Editing an antibody Fv against an Hpt domain-containing protein

The target is an Hpt domain-containing protein from Umboniibacter, possibly a single domain of it: MAIALEINTSHFKDICCQQADIASSLLSQIRNDLPEISAALNSNNQDEILFAVHRLLGIGRYCGIGQLVVLSQQLESEGMRGTLNHAKLKELKKLSHQLSQWLDESEAWVANNFR

The starting Fv, numbered sequentially along each chain, with H: and L: marking heavy and light residues and target residues left unprefixed, is: VH: QVQLVQSGAEVKKPGASVKVSCKASGYTSTRADISWVRQAPGQGLEWMGVILSSGLTIYAQKLQGRVTMTTDTSTSTAYMELRSLRSDDTAVYYCAREYSPENIVWGQGTTVTVSS VL: DIQMTQSPSSLSASVGDRVTITCRASEDINSVFSWYQQKPGKAPKLLIYAINKLATGVPSRFSGSGSGTDFTLTISSLQPEDFATYYCQQDYYYYTFGQGTKLEIK

The predicted pose of the binder on its target:
Amino acid sequence: MAIALEINTSHFKDICCQQADIASSLLSQIRNDLPEISAALNSNNQDEILFAVHRLLGIGRYCGIGQLVVLSQQLESEGMRGTLNHAKLKELKKLSHQLSQWLDESEAWVANNFR
Amino acid sequence: QVQLVQSGAEVKKPGASVKVSCKASGYTSTRADISWVRQAPGQGLEWMGVILSSGLTIYAQKLQGRVTMTTDTSTSTAYMELRSLRSDDTAVYYCAREYSPENIVWGQGTTVTVSS
Amino acid sequence: DIQMTQSPSSLSASVGDRVTITCRASEDINSVFSWYQQKPGKAPKLLIYAINKLATGVPSRFSGSGSGTDFTLTISSLQPEDFATYYCQQDYYYYTFGQGTKLEIK
């Protein structure tokens, strides 16, 4: 798979204490959360959009996805001041979609990276 | 506006457990992330873990297996339990709630002393 | 793990002085960087986030700068209430704090 999304594998493995069952549990919960996050990002309610941005910020920090951290923090900070940057939001939606696609392959990825 | 009030100081023996509470008072949201940070006497700040607003919980690697962080949303209270205490767990334990990058609120701290 | 190294470990200065504290990250943290102030017996207080943005209620004598791996906190005219320990922090990948810089006022 050609990955536009970059994951810091070393960081993610450290967060998971090098244990596959912790990794699988974290990724499963993220997979379950993403549909709601995506729906909120596409809504017309700025408070719901900013909350979804905040959730993606957390995912980025702990899964080692620096692109999510940078973009989400910028959007959240600007949004709290009343300015929602729609170009950045569009980019965040693209990253969220790529994360969803990556998660479809995550069981194999965990098997290959957590021996 | 929002204040975080933590449970009182504790003195424990090695091998025991401690459970620190962190209650939000005033109007609050379930959308904040809750972090725990500790500080040994004369030392710097050490991150212990986080409960994300989604419920996802991540612990610092050195504490994995000894720590449990939970929330009770009906009472707006977070809990941190540290088990199998050692003398080097003596510290002030802080909770922090992050609502946004610029809006973080800290509890007053809870002193836990572990001595034989 | 991202290590944050502060310099100096302690500093003595007089009221009115310009004070500079530095922090180096072990890798690029893409501007996800904060400064905290902590007084004895108190919780840390956010001073600056996103390298150079003042938190609510922080006096304008505080400023932050930096890029890449090197960051600076500046107090332009030191006041008696600025006696404290200062911590840098990254939250690009979970939280890592610097070891602290103790500022003592002569």

All structures and binding outcomes here are computed by a predictive model, not measured.

The first step, L:Y49F/L:Y94D, is predicted to be neutral. Framework position L:49 only grazes S77 and R81 with either ring. In CDR-L3, L:Y94 rests against H11, I15 and Y62; the shorter aspartate keeps H11 and Y62 but loses I15, while L:Y95 gains a hydrogen bond to R61. The L:94 ring seems dispensable, at least in this pairing. The starting design remains the parent sequence, against which edits are compared.

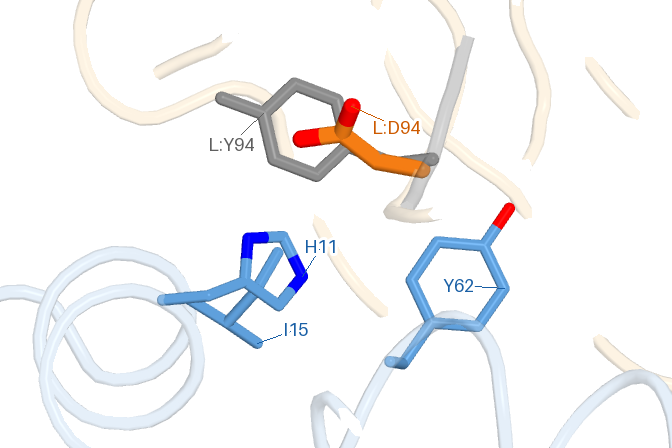
L:Y94D with target H11, I15 and Y62, showing the old side chain in gray, the new one in orange and the target residues in blue. In every panel, a dashed line is a polar contact in that particular model; some don't hold up in repeat predictions, and the text doesn't count them.

Next, H:E102V leaves predicted binding essentially unchanged. This CDR-H3 glutamate forms a salt bridge with R81, whereas valine makes no persistent contact. Elsewhere, L:D1 gains a backbone hydrogen bond with D14, and L:I2 and L:E27 engage H11 as L:Y94 leaves it. Either the salt bridge is worth little or these shifts offset its loss. The edit is not kept.

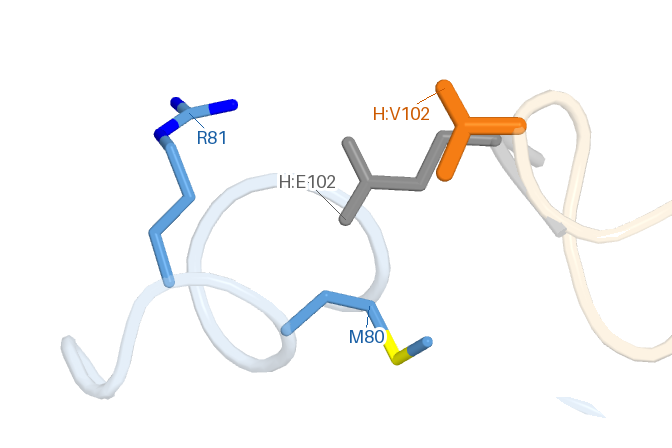
H:E102V with target M80 and R81.

The combination H:L52D/H:G55D/L:Y49W is predicted to diminish binding. In CDR-H2, H:L52 lies across G58 and Y62. Aspartate hydrogen-bonds to Y62 and still touches it, but gives up G58, and H:W47 and H:V50 also lose contact with Y62. H:D55 finds no lasting partner where glycine brushed Q29, while L:W49 settles against S77. Placing a carboxylate in the nonpolar cluster around Y62 is a plausible cost, although the three edits cannot be separated. All are discarded.

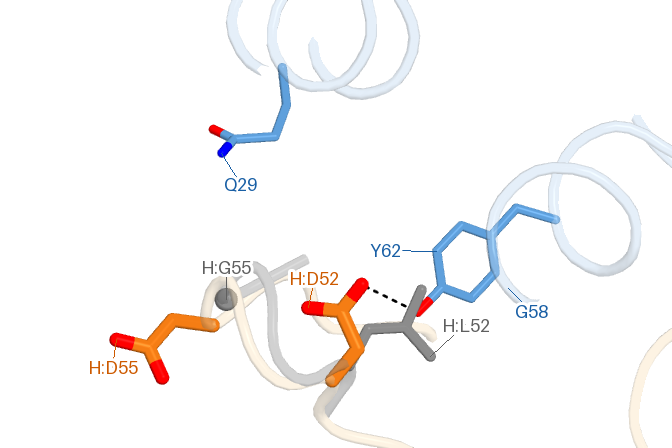
H:L52D/H:G55D with target Q29, G58 and Y62.

With L:D91A, the predicted effect is neutral. The CDR-L3 aspartate lies against R61, forms a salt bridge with it and also hydrogen-bonds to it through the backbone. Alanine retains only the backbone bond. The charge therefore looks expendable, perhaps because H:E98 already pairs with R61. The parent sequence stays as it is.

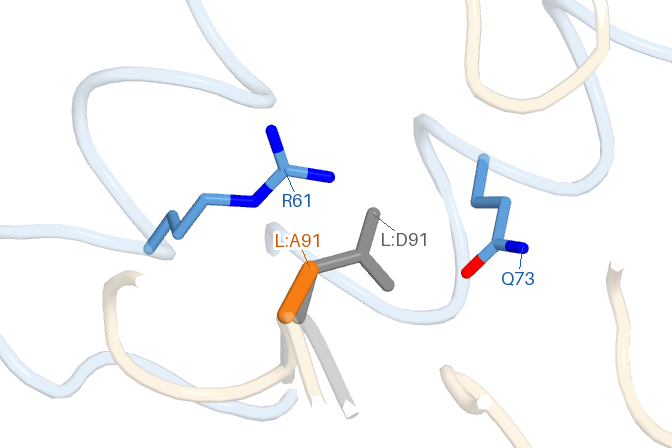
L:D91A with target R61 and Q73.

H:R31I, in CDR-H1, is predicted to be deleterious. Arginine does two jobs here, lying along F51 and forming a salt bridge with E48. Isoleucine merely skims F51 and H54, and the contacts of H:S53 with F51, H:L52 with G58 and H:W47 with Y62 disappear too. A long, positively charged side chain probably helps seat the heavy chain, so arginine stays.

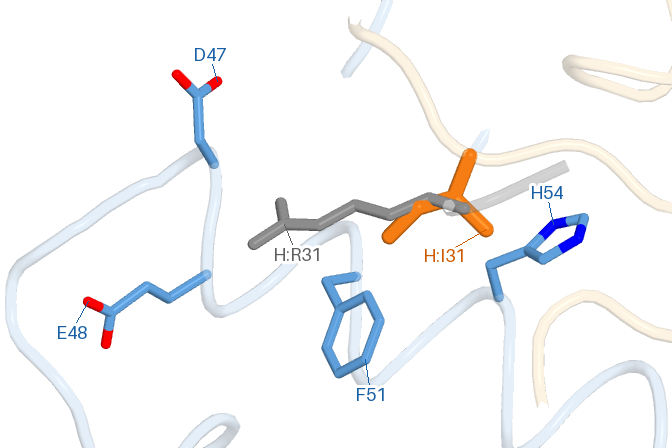
H:R31I with target D47, E48, F51 and H54.

The following step, H:I58F, is predicted to boost binding. This CDR-H2 isoleucine sits among I15, L26 and Y62. Phenylalanine preserves those contacts and extends to C63, although H:L56 loses touch with L26. The larger ring likely fills this hydrophobic pocket more completely. The variant becomes the parent sequence.

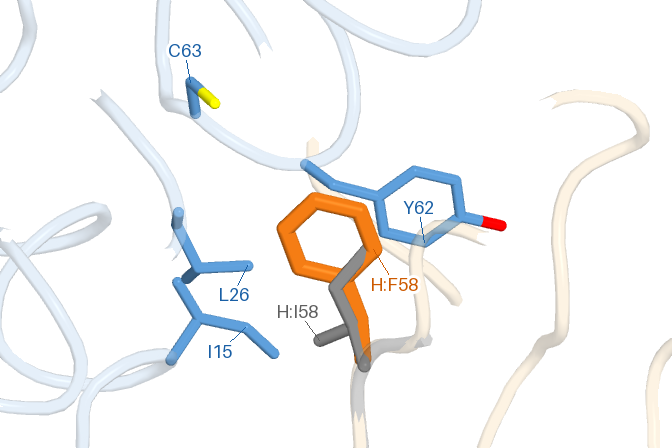
H:I58F with target I15, L26, Y62 and C63.

H:P101L/L:D91L is predicted to be beneficial. In CDR-H3, proline contacts Q73; leucine keeps that, reaches L57 and makes a backbone hydrogen bond with E76. Replacing proline frees a backbone amide as well as lengthening the side chain, and both could help. L:L91 gives up the salt bridge and side-chain contact with R61 but holds the backbone bond. Nearby, H:S100 meets M80, L:Y94 adds a backbone hydrogen bond to R61, and the H:E102 salt bridge with R81, absent from the parent sequence's model, returns. Neither edit is tested alone, so they share the credit, and both are carried forward.

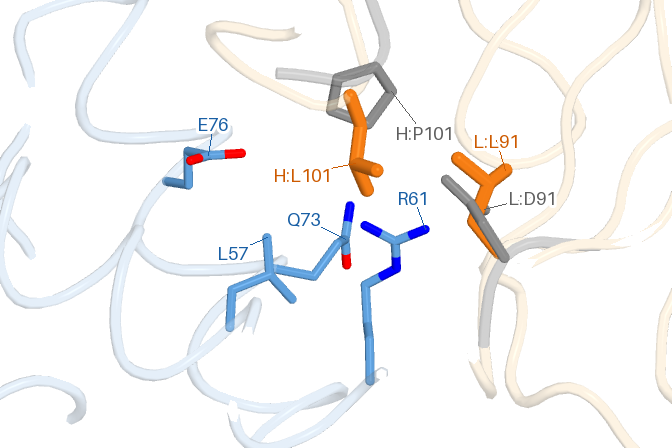
H:P101L/L:D91L with target L57, R61, Q73 and E76.

For H:L56I/L:Y93E/L:Y94G, the model predicts a boost in binding. In CDR-H2, H:I56 retains the leucine's contact with Q29 and adds I30. In CDR-L3, L:E93 stays against N8, H11 and G64, loses the tyrosine's contact with G66 and gains a hydrogen bond to N8. L:G94 sheds the ring that touched I15 and Y62 while preserving the backbone hydrogen bonds with R61, suggesting that the main chain is what matters there. H:R31 also acquires a salt bridge with D47. The gain cannot be assigned to any one edit, and all three enter the parent sequence.

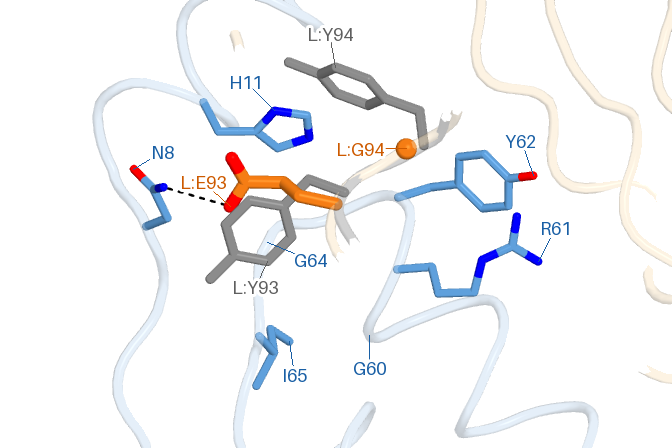
L:Y93E/L:Y94G with target N8, H11, G60, R61, Y62, G64 and I65.

Adding a hydroxyl with H:F58Y is predicted to diminish binding. Tyrosine touches I15, L26, Y62 and C63 just as phenylalanine does, so the local contacts do not explain the result. Farther off, H:R31 loses D47 and H:D33 no longer lies against H54. The pocket may accommodate a polar group poorly, since a buried hydroxyl must give up water. Phenylalanine is retained.

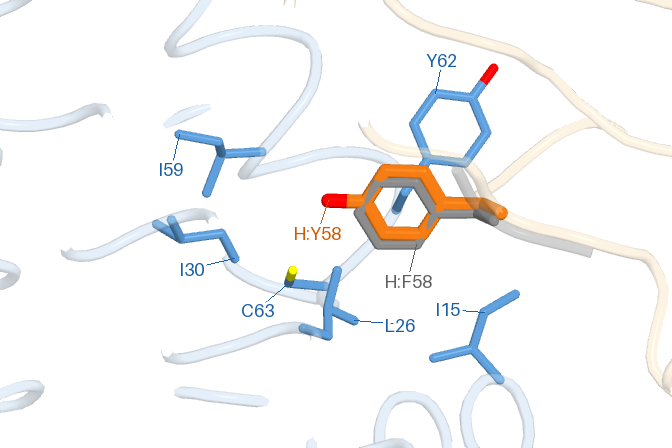
H:F58Y with target I15, L26, I30, I59, Y62 and C63.

H:Y99W/L:L91I makes no appreciable difference to predicted binding. Either ring at H:99 in CDR-H3 only brushes H54 and E76. At L:91, leucine in the current model rests against R61 as well as bonding to it through the backbone, and isoleucine does the same. H:L101 loses a contact with R61, with no evident penalty. Neither edit is adopted.

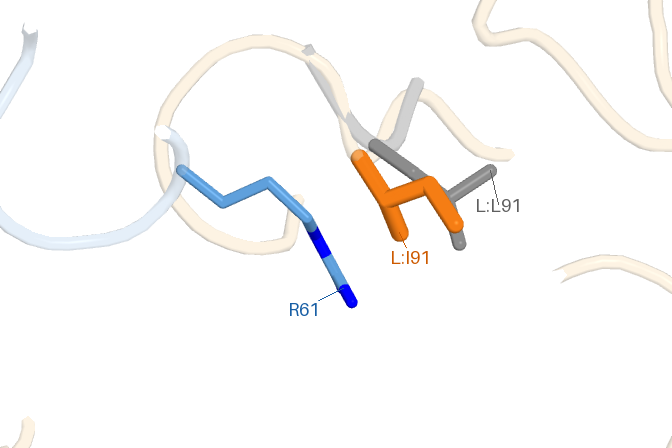
L:L91I with target R61.

On its own, L:Y49F is predicted to be neutral. In the present parent sequence the tyrosine hydrogen-bonds to R81, while phenylalanine, lacking the hydroxyl, hardly reaches it. That bond appears to contribute little, perhaps because water can satisfy the arginine just as well. The tyrosine stays.

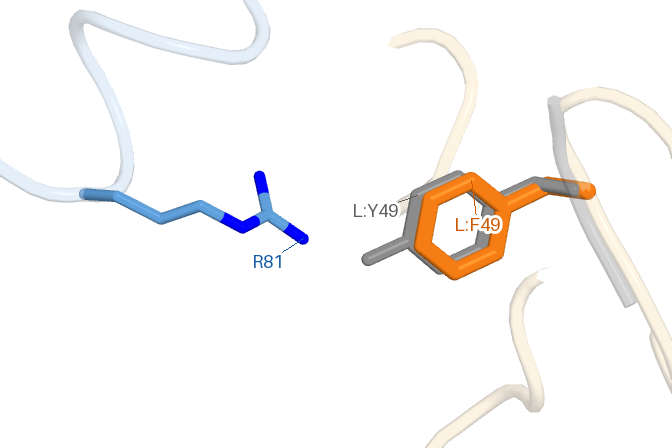
L:Y49F with target R81.

The step H:Y99Q is expected neither to boost nor to diminish binding. Glutamine is as marginal to H54 and E76 as tyrosine, suggesting that this position needs no aromatic ring. The H:R31 bridge to D47 and the H:L52 contact with G58 lapse without apparent cost. The parent sequence is unchanged.

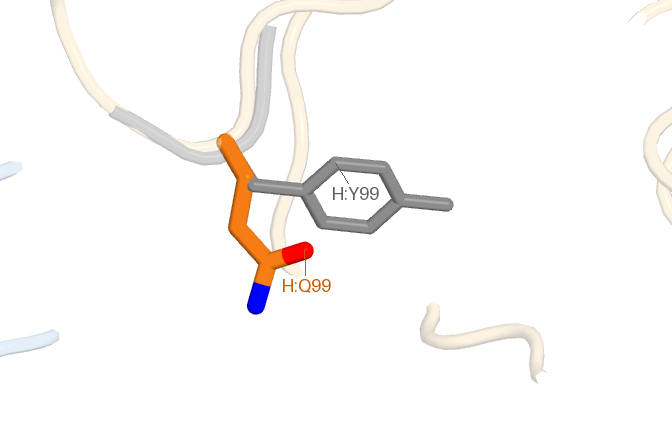
H:Y99Q, with no target residue close enough to be drawn.

For H:S100T, the prediction is neutral. Serine and threonine both sit against E76 and M80, so the added methyl on CDR-H3 finds no new partner. H:E98 moves against H54 as H:D33 loses its side-by-side contact there, and H:L52 again leaves G58. Serine is kept.

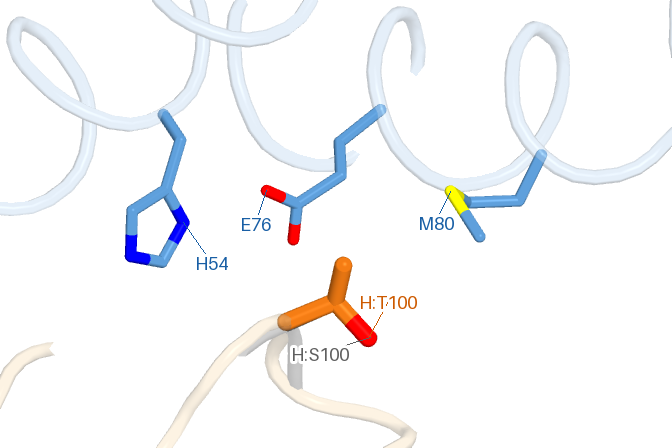
H:S100T with target H54, E76 and M80.

Pairing that edit with one in CDR-L3, H:S100T/L:Y95I, is also predicted to be neutral. Threonine behaves as before. L:Y95 only skirts R61 and Y62, whereas isoleucine makes firmer contact with Y62, and L:V32 gains V69 and Q73. Against this, H:R31 loses D47, and the changes around H54 and G58 recur. The gains may be small or cancelled by the losses, and the pair is set aside.

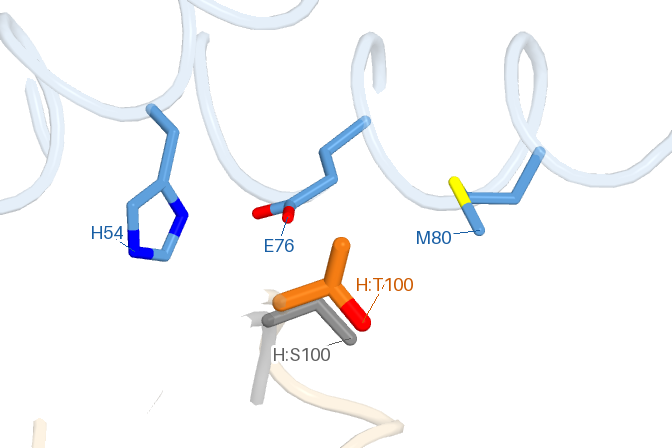
H:S100T, from the paired variant, with target H54, E76 and M80.

H:F58R is predicted to be strongly deleterious. Arginine still touches I15 and Y62 but loses the phenylalanine's contacts with L26 and C63. H:R31 parts from D47, H:D33 loosens against H54 and H:S53 leaves F51, and new light-chain contacts with Q73 and S77 do not compensate. A charge in a hydrophobic pocket is the likely cause, consistent with the milder penalty for tyrosine. The edit is rejected.

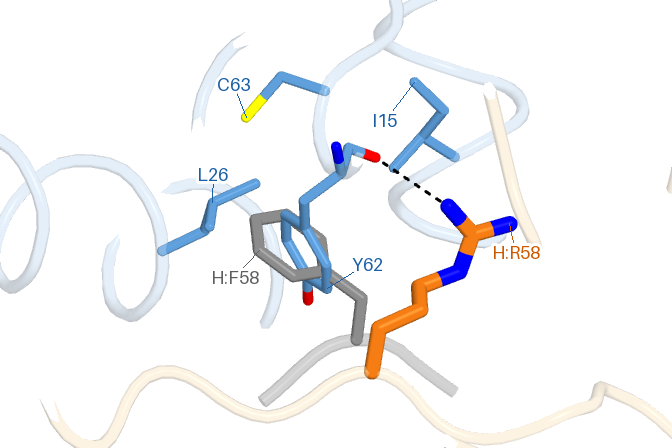
H:F58R with target I15, L26, Y62 and C63.

The best design overall carries H:L56I/H:I58F/H:P101L/L:D91L/L:Y93E/L:Y94G. It is predicted to bind far better than the start, and its interface is modelled with confidence.

Its sequence is: VH: QVQLVQSGAEVKKPGASVKVSCKASGYTSTRADISWVRQAPGQGLEWMGVILSSGITFYAQKLQGRVTMTTDTSTSTAYMELRSLRSDDTAVYYCAREYSLENIVWGQGTTVTVSS VL: DIQMTQSPSSLSASVGDRVTITCRASEDINSVFSWYQQKPGKAPKLLIYAINKLATGVPSRFSGSGSGTDFTLTISSLQPEDFATYYCQQLYEGYTFGQGTKLEIK

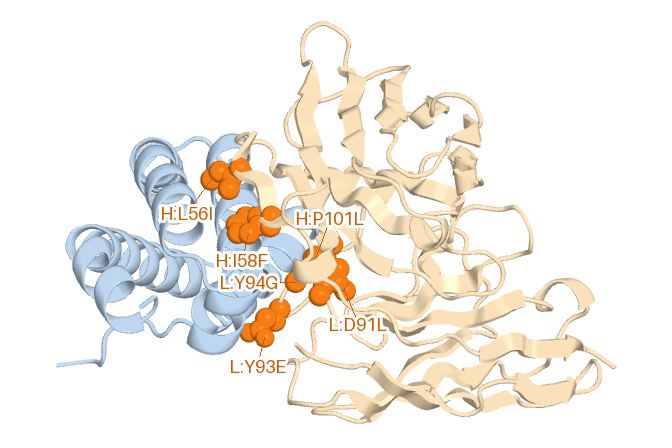
The whole final complex, with the target in pale blue, the binder in pale orange and the side chains that differ from the start as orange spheres.

For this target, the predictions most clearly favor a nonpolar aromatic ring at H:58, filling the pocket formed by I15, L26, Y62 and C63, and arginine at H:31, lying over F51 toward D47 and E48. Around Y62, the favored designs keep the hydrophobic H:W47, H:V50 and H:L52. R61 is held by H:E98 and by the CDR-L3 backbone at L:91 and L:94, where neither an acid nor a ring, respectively, seems necessary. With support only from combined edits, the predictions also favor leucine at H:101 toward L57, isoleucine at H:56 toward I30, glutamate at L:93 toward N8, leucine at L:91 and glycine at L:94. The substitutions tried at H:99, H:100, L:49 and L:95 offer little, and the polar contacts with R81 appear individually dispensable. The predictions argue against a hydroxyl or, above all, a positive charge at H:58, against a short hydrophobic residue at H:31 and, more tentatively, against acids at H:52 and H:55.